# Side-chain changes in a minibinder against a RelE/ParE family toxin

Target, a type II toxin-antitoxin system RelE/ParE family toxin from a Bacteroidota bacterium: MAGIKDIIWTDKSKNDLKNIYEFISYTVNEKKVFDTISKIIEKVEILYKTPKAGQREPKFEELKKEYRRLIEQHCKIVYHIMEDPVYINRVFDSRQNPGKLTIK

Starting binder, 89 residues: DRIERLRRIVKVLRRFKVNANKANKIAKRIKRLLRKDGKRGKKKRIPRLAKRYQKLKSKLPMIFEILLALLSGDDPALFEKLERILEED

Computed backbone of the complex, before any changes:
């Protein structure tokens, strides 16, 4: 599969990163924020070369889009593929409530 | 382009790390001075250290917002905003 030209972070996924920042900043410290956020961004960068690297995410099959997930430590990164670009839909911290895993 | 945007993202992350590390070191120094076994004369430094700590801490959310904006697209004005925030040290 040819590489993609762009990765788009949705407003909801950026808000998810902000929530992770605030959670870690409050519970641990800002140094840990850097470690966590940089690893998430590094994992997402893989998708430029290998957009199907993530496992299919069957929880969202009813939405008629190819949703996939990447795992980085405690975080699940949910994305979907159009021809180009890839959209980063959500970033969930698994220590948070699993019921928050929705695509709105 | 993608490579240049990634460069800017990495630079913003590095700036966040540097400022977070500085704030953490000051916090540890204040904590050490507040312990009962600390020298009384050195406790007079705590108000100045607290002011420096708060200044560094106030910049971290602003740097993080610039990171979020860069994820959406390449914007040279956002990088200039970062440099102005850091110059207020």
């Amino acid at each position: 599969m040819a590489g993609i030209k762009d990765i788009i972070w949705t407003d909801k996924s950026k808000n998810d990163l902000k929530n992770i920042y605030e959670f870690i900043s409050y519970t641990v410290n800002e140094k840990k924020v850097f470690d966590t956020i940089s690893k998430i961004i590094e994992k997402v960068e893989i998708l430029y070369k290998t957009p199907k690297a993530g496992q299919r995410e069957p929880k969202f099959e009813e939405l008629k889009k190819e949703y996939r997930r990447l795992i980085e430590q405690h975080c699940k990164i949910v994305y979907h593929i159009m021809e180009d670009p890839v959209y980063i839909n959500r970033v969930f911290d698994s220590r948070q409530n699993p019921g928050k895993l929705t695509i709105k | 382009d993608r490579i240049e945007r990634l460069r800017r993202i990495v630079k913003v992350l590095r700036r966040f790390k540097v400022n977070a590390n500085k704030a953490n070191k000051i916090a540890k120094r204040i904590k050490r001075l507040l312990r009962k076994d600390g020298k009384r004369g050195k406790k007079k430094r705590i108000p100045r250290l607290a002011k420096r700590y708060q200044k560094l801490k106030s910049k971290l959310p602003m740097i993080f917002e610039i990171l979020l904006a860069l994820l959406s697209g390449d914007d040279p004005a956002l990088f200039e905003k970062l440099e102005r925030i850091l110059e207020e040290d």

The site is mostly helical, with a short strand at one side. Target W9, L17, Y21, F34, I37 and I41 form a hydrophobic surface, bordered by the charged target residues D6, K14, K18, E30 and E45. The binder covers it with helices 1 and 2. Below, residues belong to the binder unless marked as the target's.

All structures and effects come from computed predictions, not measurements. Each mutant is built on the running best, initially the starting binder, and compared with it.

## Mutant 1

With N to T at position 21, predicted binding holds. Either small polar residue on helix 1 only grazes target K31, which suggests a peripheral position. The change is not kept.

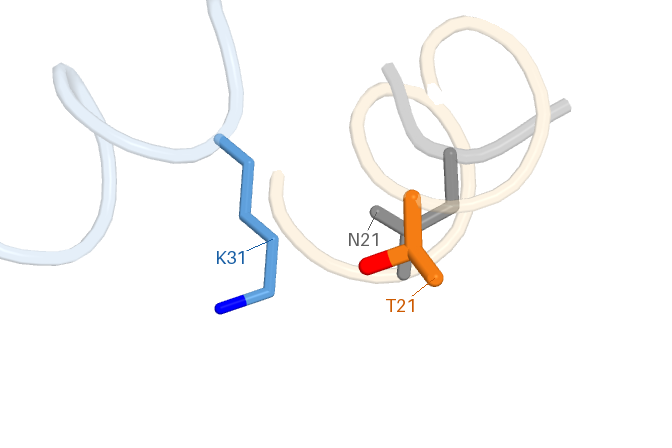
N to T at position 21 beside target K31, with the old side chain gray, the new one orange and target residues blue. The close-ups each come from a single predicted structure, whose polar contacts are dashed; the description keeps to bonds found in a majority of the models.

## Mutant 2

R to I at position 2, L to W at 68 and L to V at 71, placed in the running best, shift predicted binding very unfavorably. Originally R2 forms a salt bridge with target E45, L68 lies against target K14 and L17, and L71 meets target W9. The mutant cannot be placed reliably, so poor fit of the resized side chains is only a possible cause. It is dropped.

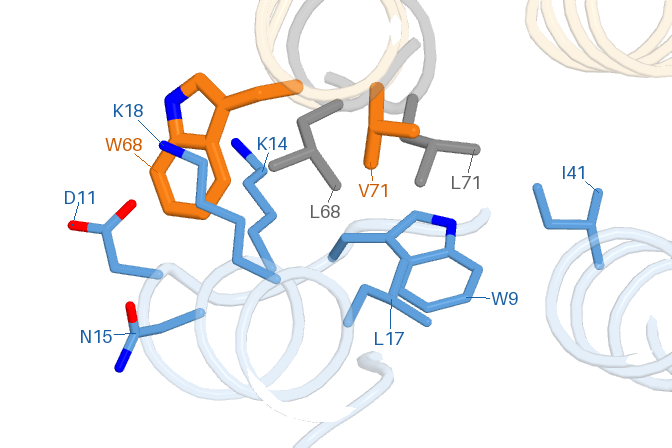
L to W at position 68 and L to V at 71, near target W9, K14 and L17.

## Mutant 3

What L to I at position 60 and L to M at 68 do to predicted binding is weaken it. On helix 2, I60 keeps target E30 and adds target Y21 and F34, while M68 keeps target L17 but loses target K14. The R2 salt bridge also goes. Neither change can be blamed separately, and neither is kept.

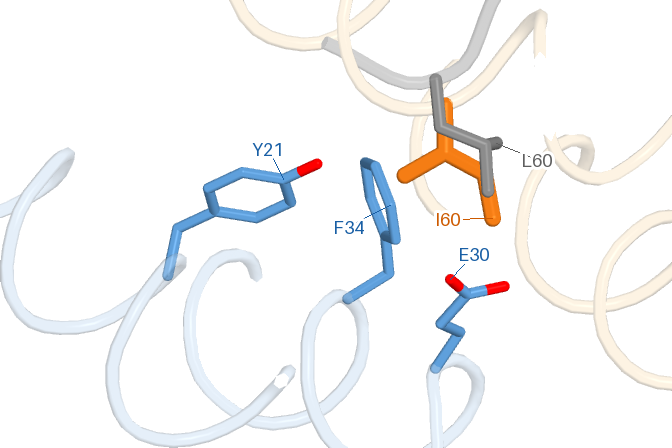
L to I at position 60, with target Y21, E30 and F34.

## Mutant 4

One would expect the mutant with L to F at position 13 and L to I at 71 to bind much more weakly. F13 retains target F34 and S38 and reaches target I41, which I9 no longer touches. I71 still meets target W9. The larger ring or the earlier branching of isoleucine may disturb the fit, but the contacts do not explain so large a loss. Both are discarded.

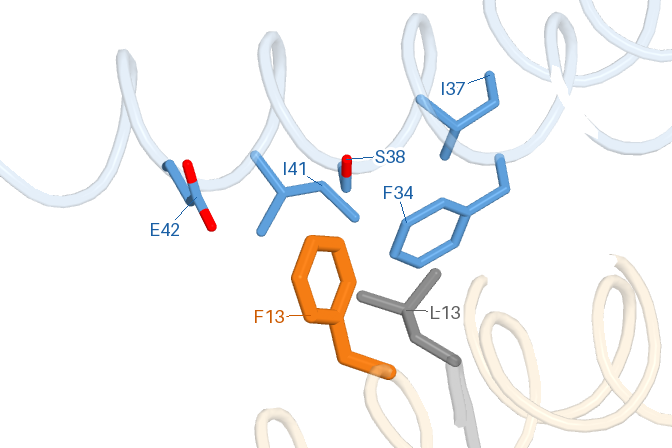
L to F at position 13, among target F34, I37, S38 and I41.

## Mutant 5

The predicted effect of K to R at position 57, L to D at 60 and E to V at 65 is greatly reduced target engagement. Beforehand, K57 pairs with target E30, L60 rests on that same glutamate, and E65 pairs with target K18. No dependable arrangement emerges afterward. Aspartate could repel target E30, and valine cannot form a salt bridge. The running best stands.

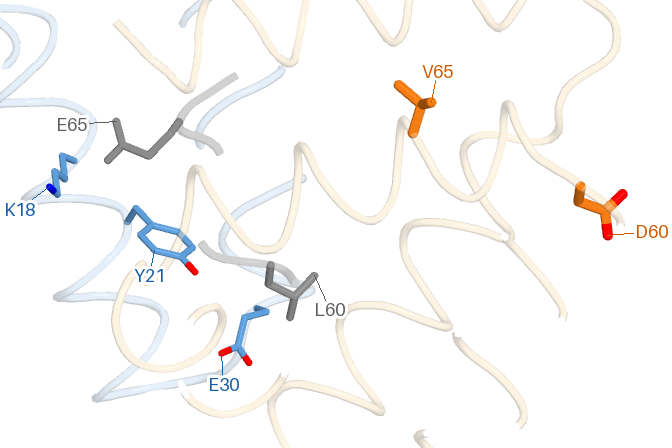
E to V at position 65 and L to D at 60, overlaid on the earlier design's pose with target K18, Y21 and E30.

## Mutant 6

With K to R at position 57 and L to D at 71, predicted binding worsens sharply, and the mutant is set aside. Its placement is uncertain. Arginine preserves the charge that pairs with target E30, whereas aspartate puts a charge where leucine lay against target W9. Burying that charge is a plausible cost, though it is not tested alone.

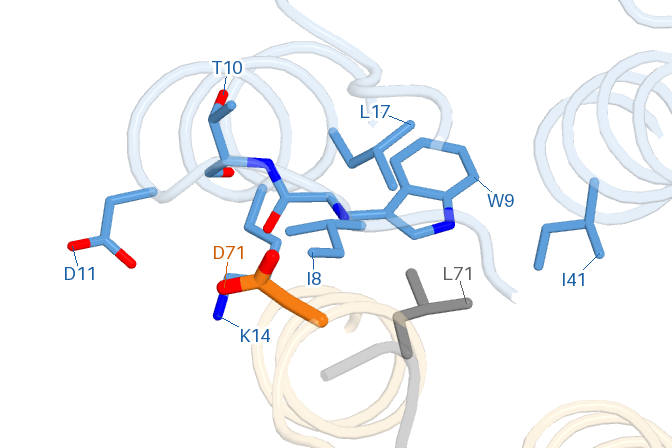
L to D at position 71, overlaid on the earlier design's pose near target W9, L17 and I41.

## Mutant 7

Introducing F to R at position 16, K to E at 57 and L to M at 71 moves modelled binding far in the wrong direction. The new contacts are unresolved. The changes remove the ring lying against target Y21 and V33, reverse the charge facing target E30 and put a more flexible chain by target W9. Any of these could contribute, and none is kept.

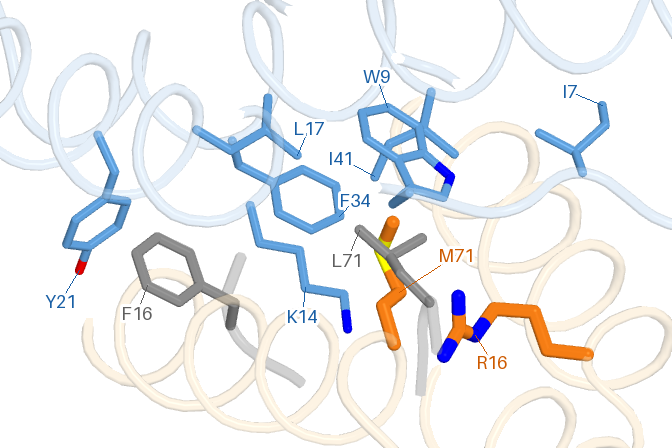
L to M at position 71 and F to R at 16, with target W9, Y21, F34 and I41.

## Mutant 8

What I to V at position 9, K to R at 17 and L to K at 60 do to predicted binding is weaken it severely. The original residues touch target I41, F34 and E30, respectively, and the mutant has no trustworthy pose. Lysine might seem suited to target E30, but position 60 may need a nonpolar side chain. The running best is unchanged.

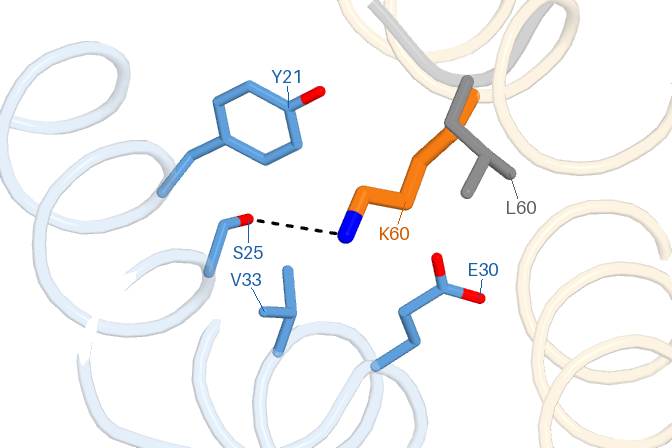
L to K at position 60, near target Y21, S25, E30 and V33.

## Mutant 9

One would expect the mutant with P to A at position 61 to bind more tightly. Proline only brushes target Y21, whereas alanine hydrogen-bonds to it through the backbone. Removing proline restores a backbone NH and may let helix 2 sit more regularly. Elsewhere, F16 gains target F34, A23 meets target E30 and N24 bonds to target N29, although some contacts go, including the salt bridge from R2 to target E45. This becomes the running best.

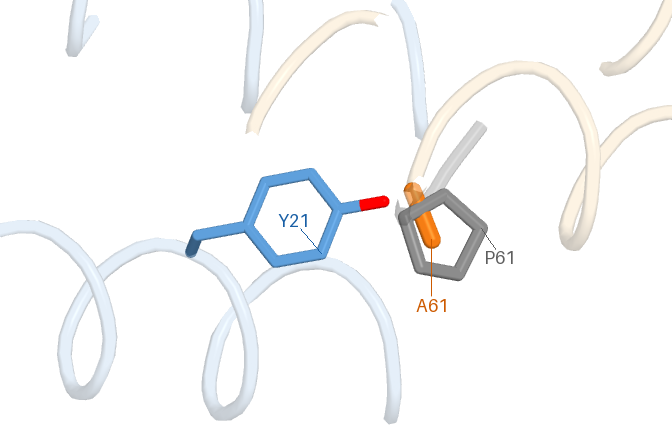
P to A at position 61, beside target Y21.

## Mutant 10

The computed effect of L to D at position 13 and A to E at 20 is a steep fall in target engagement. L13 had covered target F34 and S38, and A20 had sat against target E30. With no reliable structure, one can only infer that acids suit neither an aromatic surface nor a neighboring glutamate. Both are dropped.

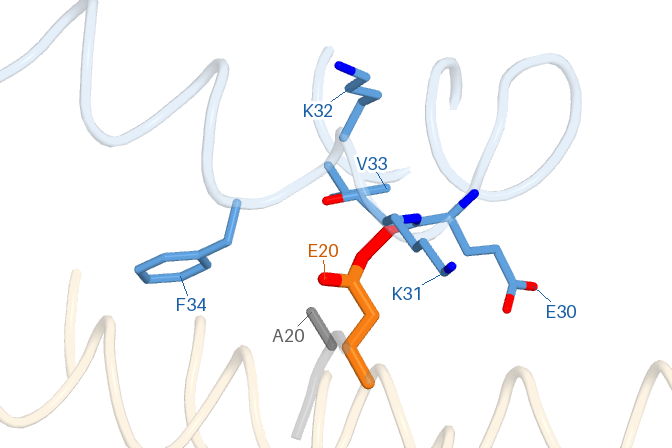
A to E at position 20, with target E30, K31 and F34.

## Mutant 11

With F to I at position 16 and F to W at 64, predicted binding worsens. W64 keeps target L17, K18, Y21 and I37 and adds target F34. I16 retains target F34 but loses target Y21 and V33, and K17 comes off target F34. A larger ring on helix 2 apparently does not replace the one removed from helix 1. Both phenylalanines stay.

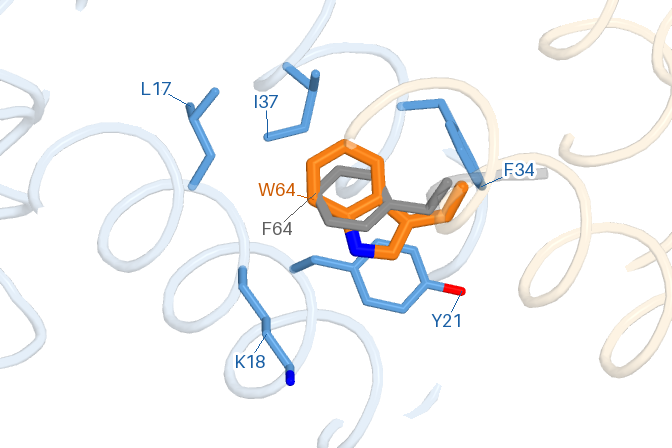
F to W at position 64, among target L17, K18, Y21, F34 and I37.

## Mutant 12

N to T at position 24, L to I at 60 and S to G at 72, placed in the running best, shift predicted binding favorably. N24 bonded to target N29 and the backbone of target E30, while T24 rests against target K31 and bonds to its backbone. I60 adds target Y21, and G72 gives up the serine's hydrogen bond to target K14. R5 also gains a bond to the backbone of target I7. Better packing may outweigh the lost bonds, but no single change can take the credit. All three are carried forward.

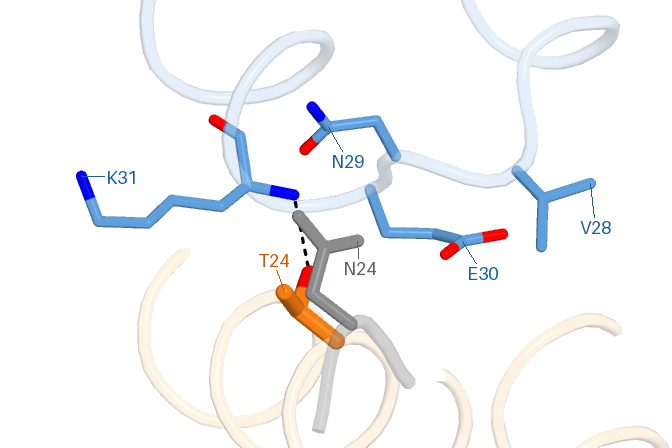
N to T at position 24, with target V28, N29, E30 and K31.

## Mutant 13

What R to A at position 2 does to predicted binding is leave it about as is. R2 now bonds to the backbone of target I4 and K5 and touches target D6 and Y48. A2 reaches only target D6, while L6 regains target E45. The arginine's contacts seem to add little overall. The change is not adopted.

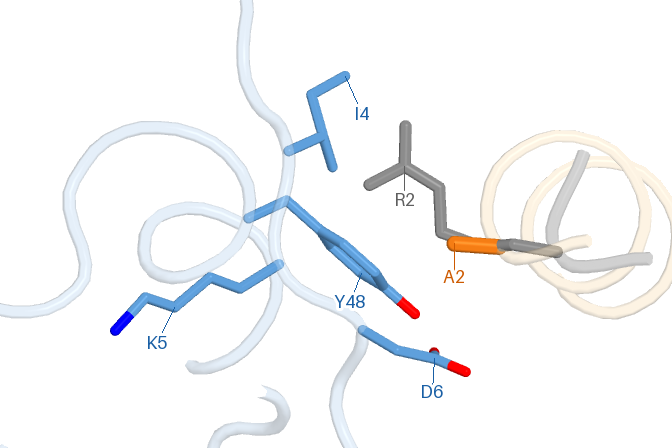
R to A at position 2, near target I4, K5, D6 and Y48.

## Mutant 14

One would expect the mutant with I to R at position 3 and K to G at 17 to bind far more weakly. R3 reaches target Y48 and K49, where isoleucine had no consistent partner. G17 all but loses target F34, which lysine can cover with its long hydrocarbon stem. Glycine may also loosen helix 1. The pair is rejected.

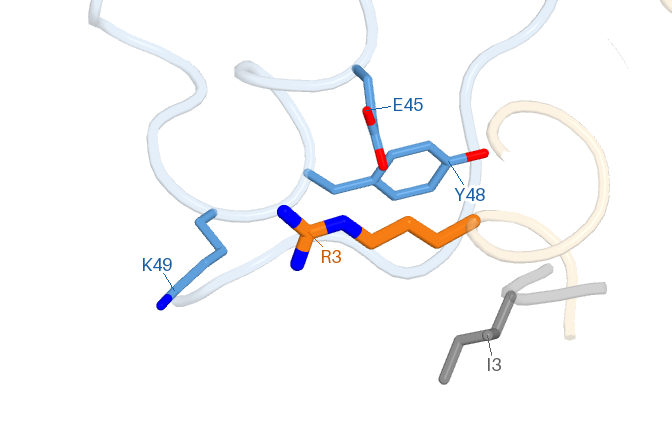
I to R at position 3, with the old binder overlaid on the new pose near target E45, Y48 and K49.

## Mutant 15

The predicted effect of R to A at position 2, K to G at 17 and Y to R at 53 is much poorer target engagement. R53 replaces tyrosine's hydrogen bond to target E30 with a salt bridge. G17 again scarcely reaches target F34, and R5 loses its bonds to target D6 and I7. Since A2 alone is about neutral, suspicion falls on the glycine shared with mutant 14. Nothing is carried forward.

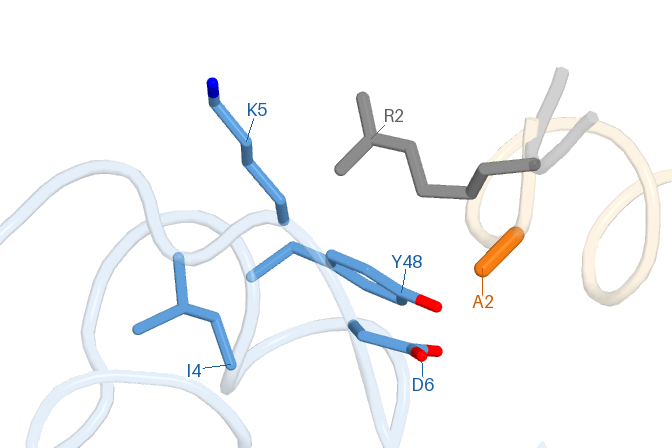
R to A at position 2 in this mutant, with target I4, K5, D6 and Y48.

## Mutant 16

With E to Y at position 65, predicted binding holds roughly level. The salt bridge to target K18 disappears and tyrosine finds no lasting partner, suggesting that this charge pair contributes little. E65 stays.

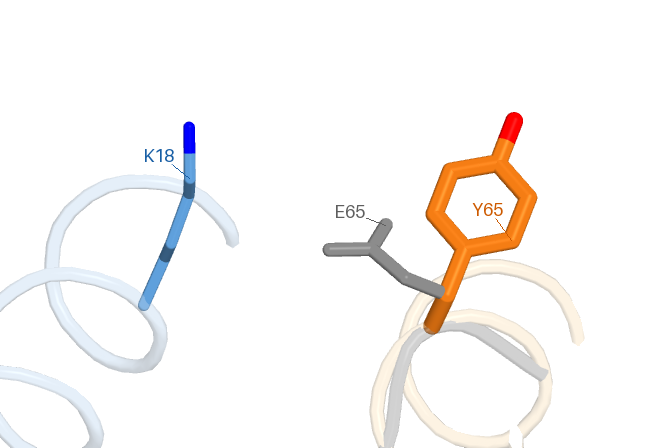
E to Y at position 65, beside target K18.

## Mutant 17

F to M at position 16, Y to Q at 53 and L to V at 67 together shift modelled binding very unfavorably. M16 keeps target F34 but loses target Y21, V33 and I37. Q53 lets go of target V28 and E30, and V67 no longer holds target I41. Thinner coverage of the hydrophobic surface is a likely cause. The mutant is dropped.

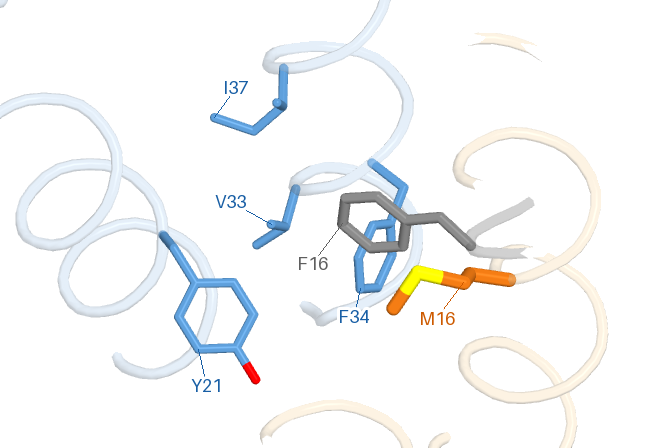
F to M at position 16, among target Y21, V33, F34 and I37.

## Mutant 18

What R to A at position 2 and Y to R at 53 do to predicted binding is strengthen it. A2 keeps only target D6. R53 trades tyrosine's contacts with target V28 and E30 for a salt bridge to that glutamate, and T24 gains a hydrogen bond to it too. Because A2 alone is about neutral, the gain probably comes from R53 and its complementary charge. Mutant 15 differs only by G17, which ties that large loss to the glycine. Both changes are kept.

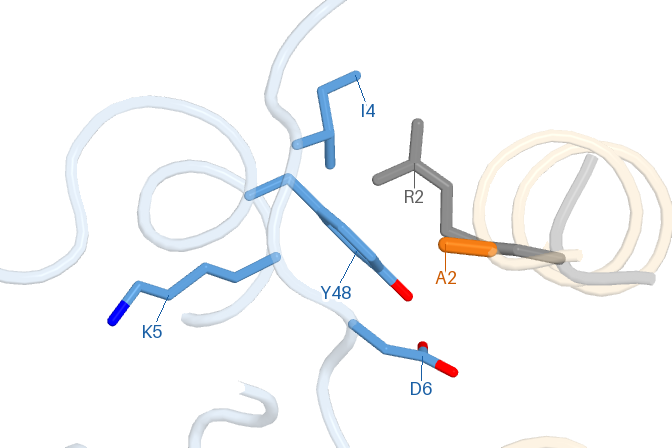
R to A at position 2, alongside target I4, K5, D6 and Y48.

## The final design and what the target wants

The overall best is mutant 18: DAIERLRRIVKVLRRFKVNANKATKIAKRIKRLLRKDGKRGKKKRIPRLAKRRQKLKSKIAMIFEILLALLGGDDPALFEKLERILEED

It differs from the start by A2, T24, R53, I60, A61 and G72, and its predicted binding is far better.

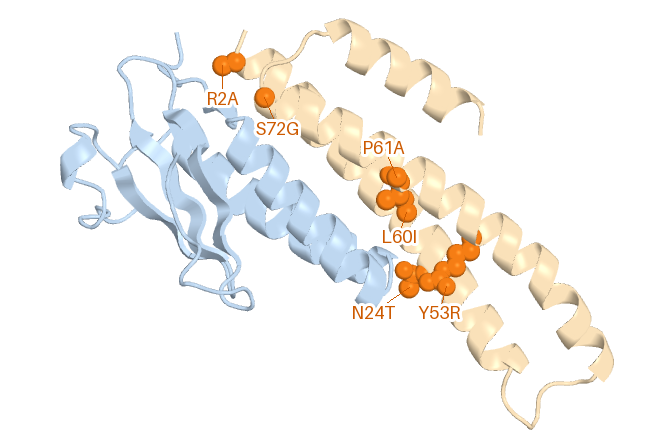
The whole final complex, with the target pale blue, the binder pale orange and side chains that differ from the start as orange spheres.

The predictions favor a hydrophobic face spread across both helices. Phenylalanine suits position 16, against target F34 and I37, and position 64, against target L17, Y21 and I37. Leucines at 13, 67, 68 and 71 together cover target I41, L17 and W9. Every mutant altering these residues fares worse, although each carries several changes. Position 17 favors lysine over glycine beside target F34, and position 61 favors alanine over proline.

Around target E30 and K31, the predictions favor a positive charge at 53 and are compatible with a small hydrogen-bonding residue at 24, alanine at 20 and an aliphatic residue at 60. R2 and E65 each appear dispensable. The things to avoid, by these predictions, are charges on the hydrophobic face, acids near target E30, and helix-breaking residues at 17 and 61.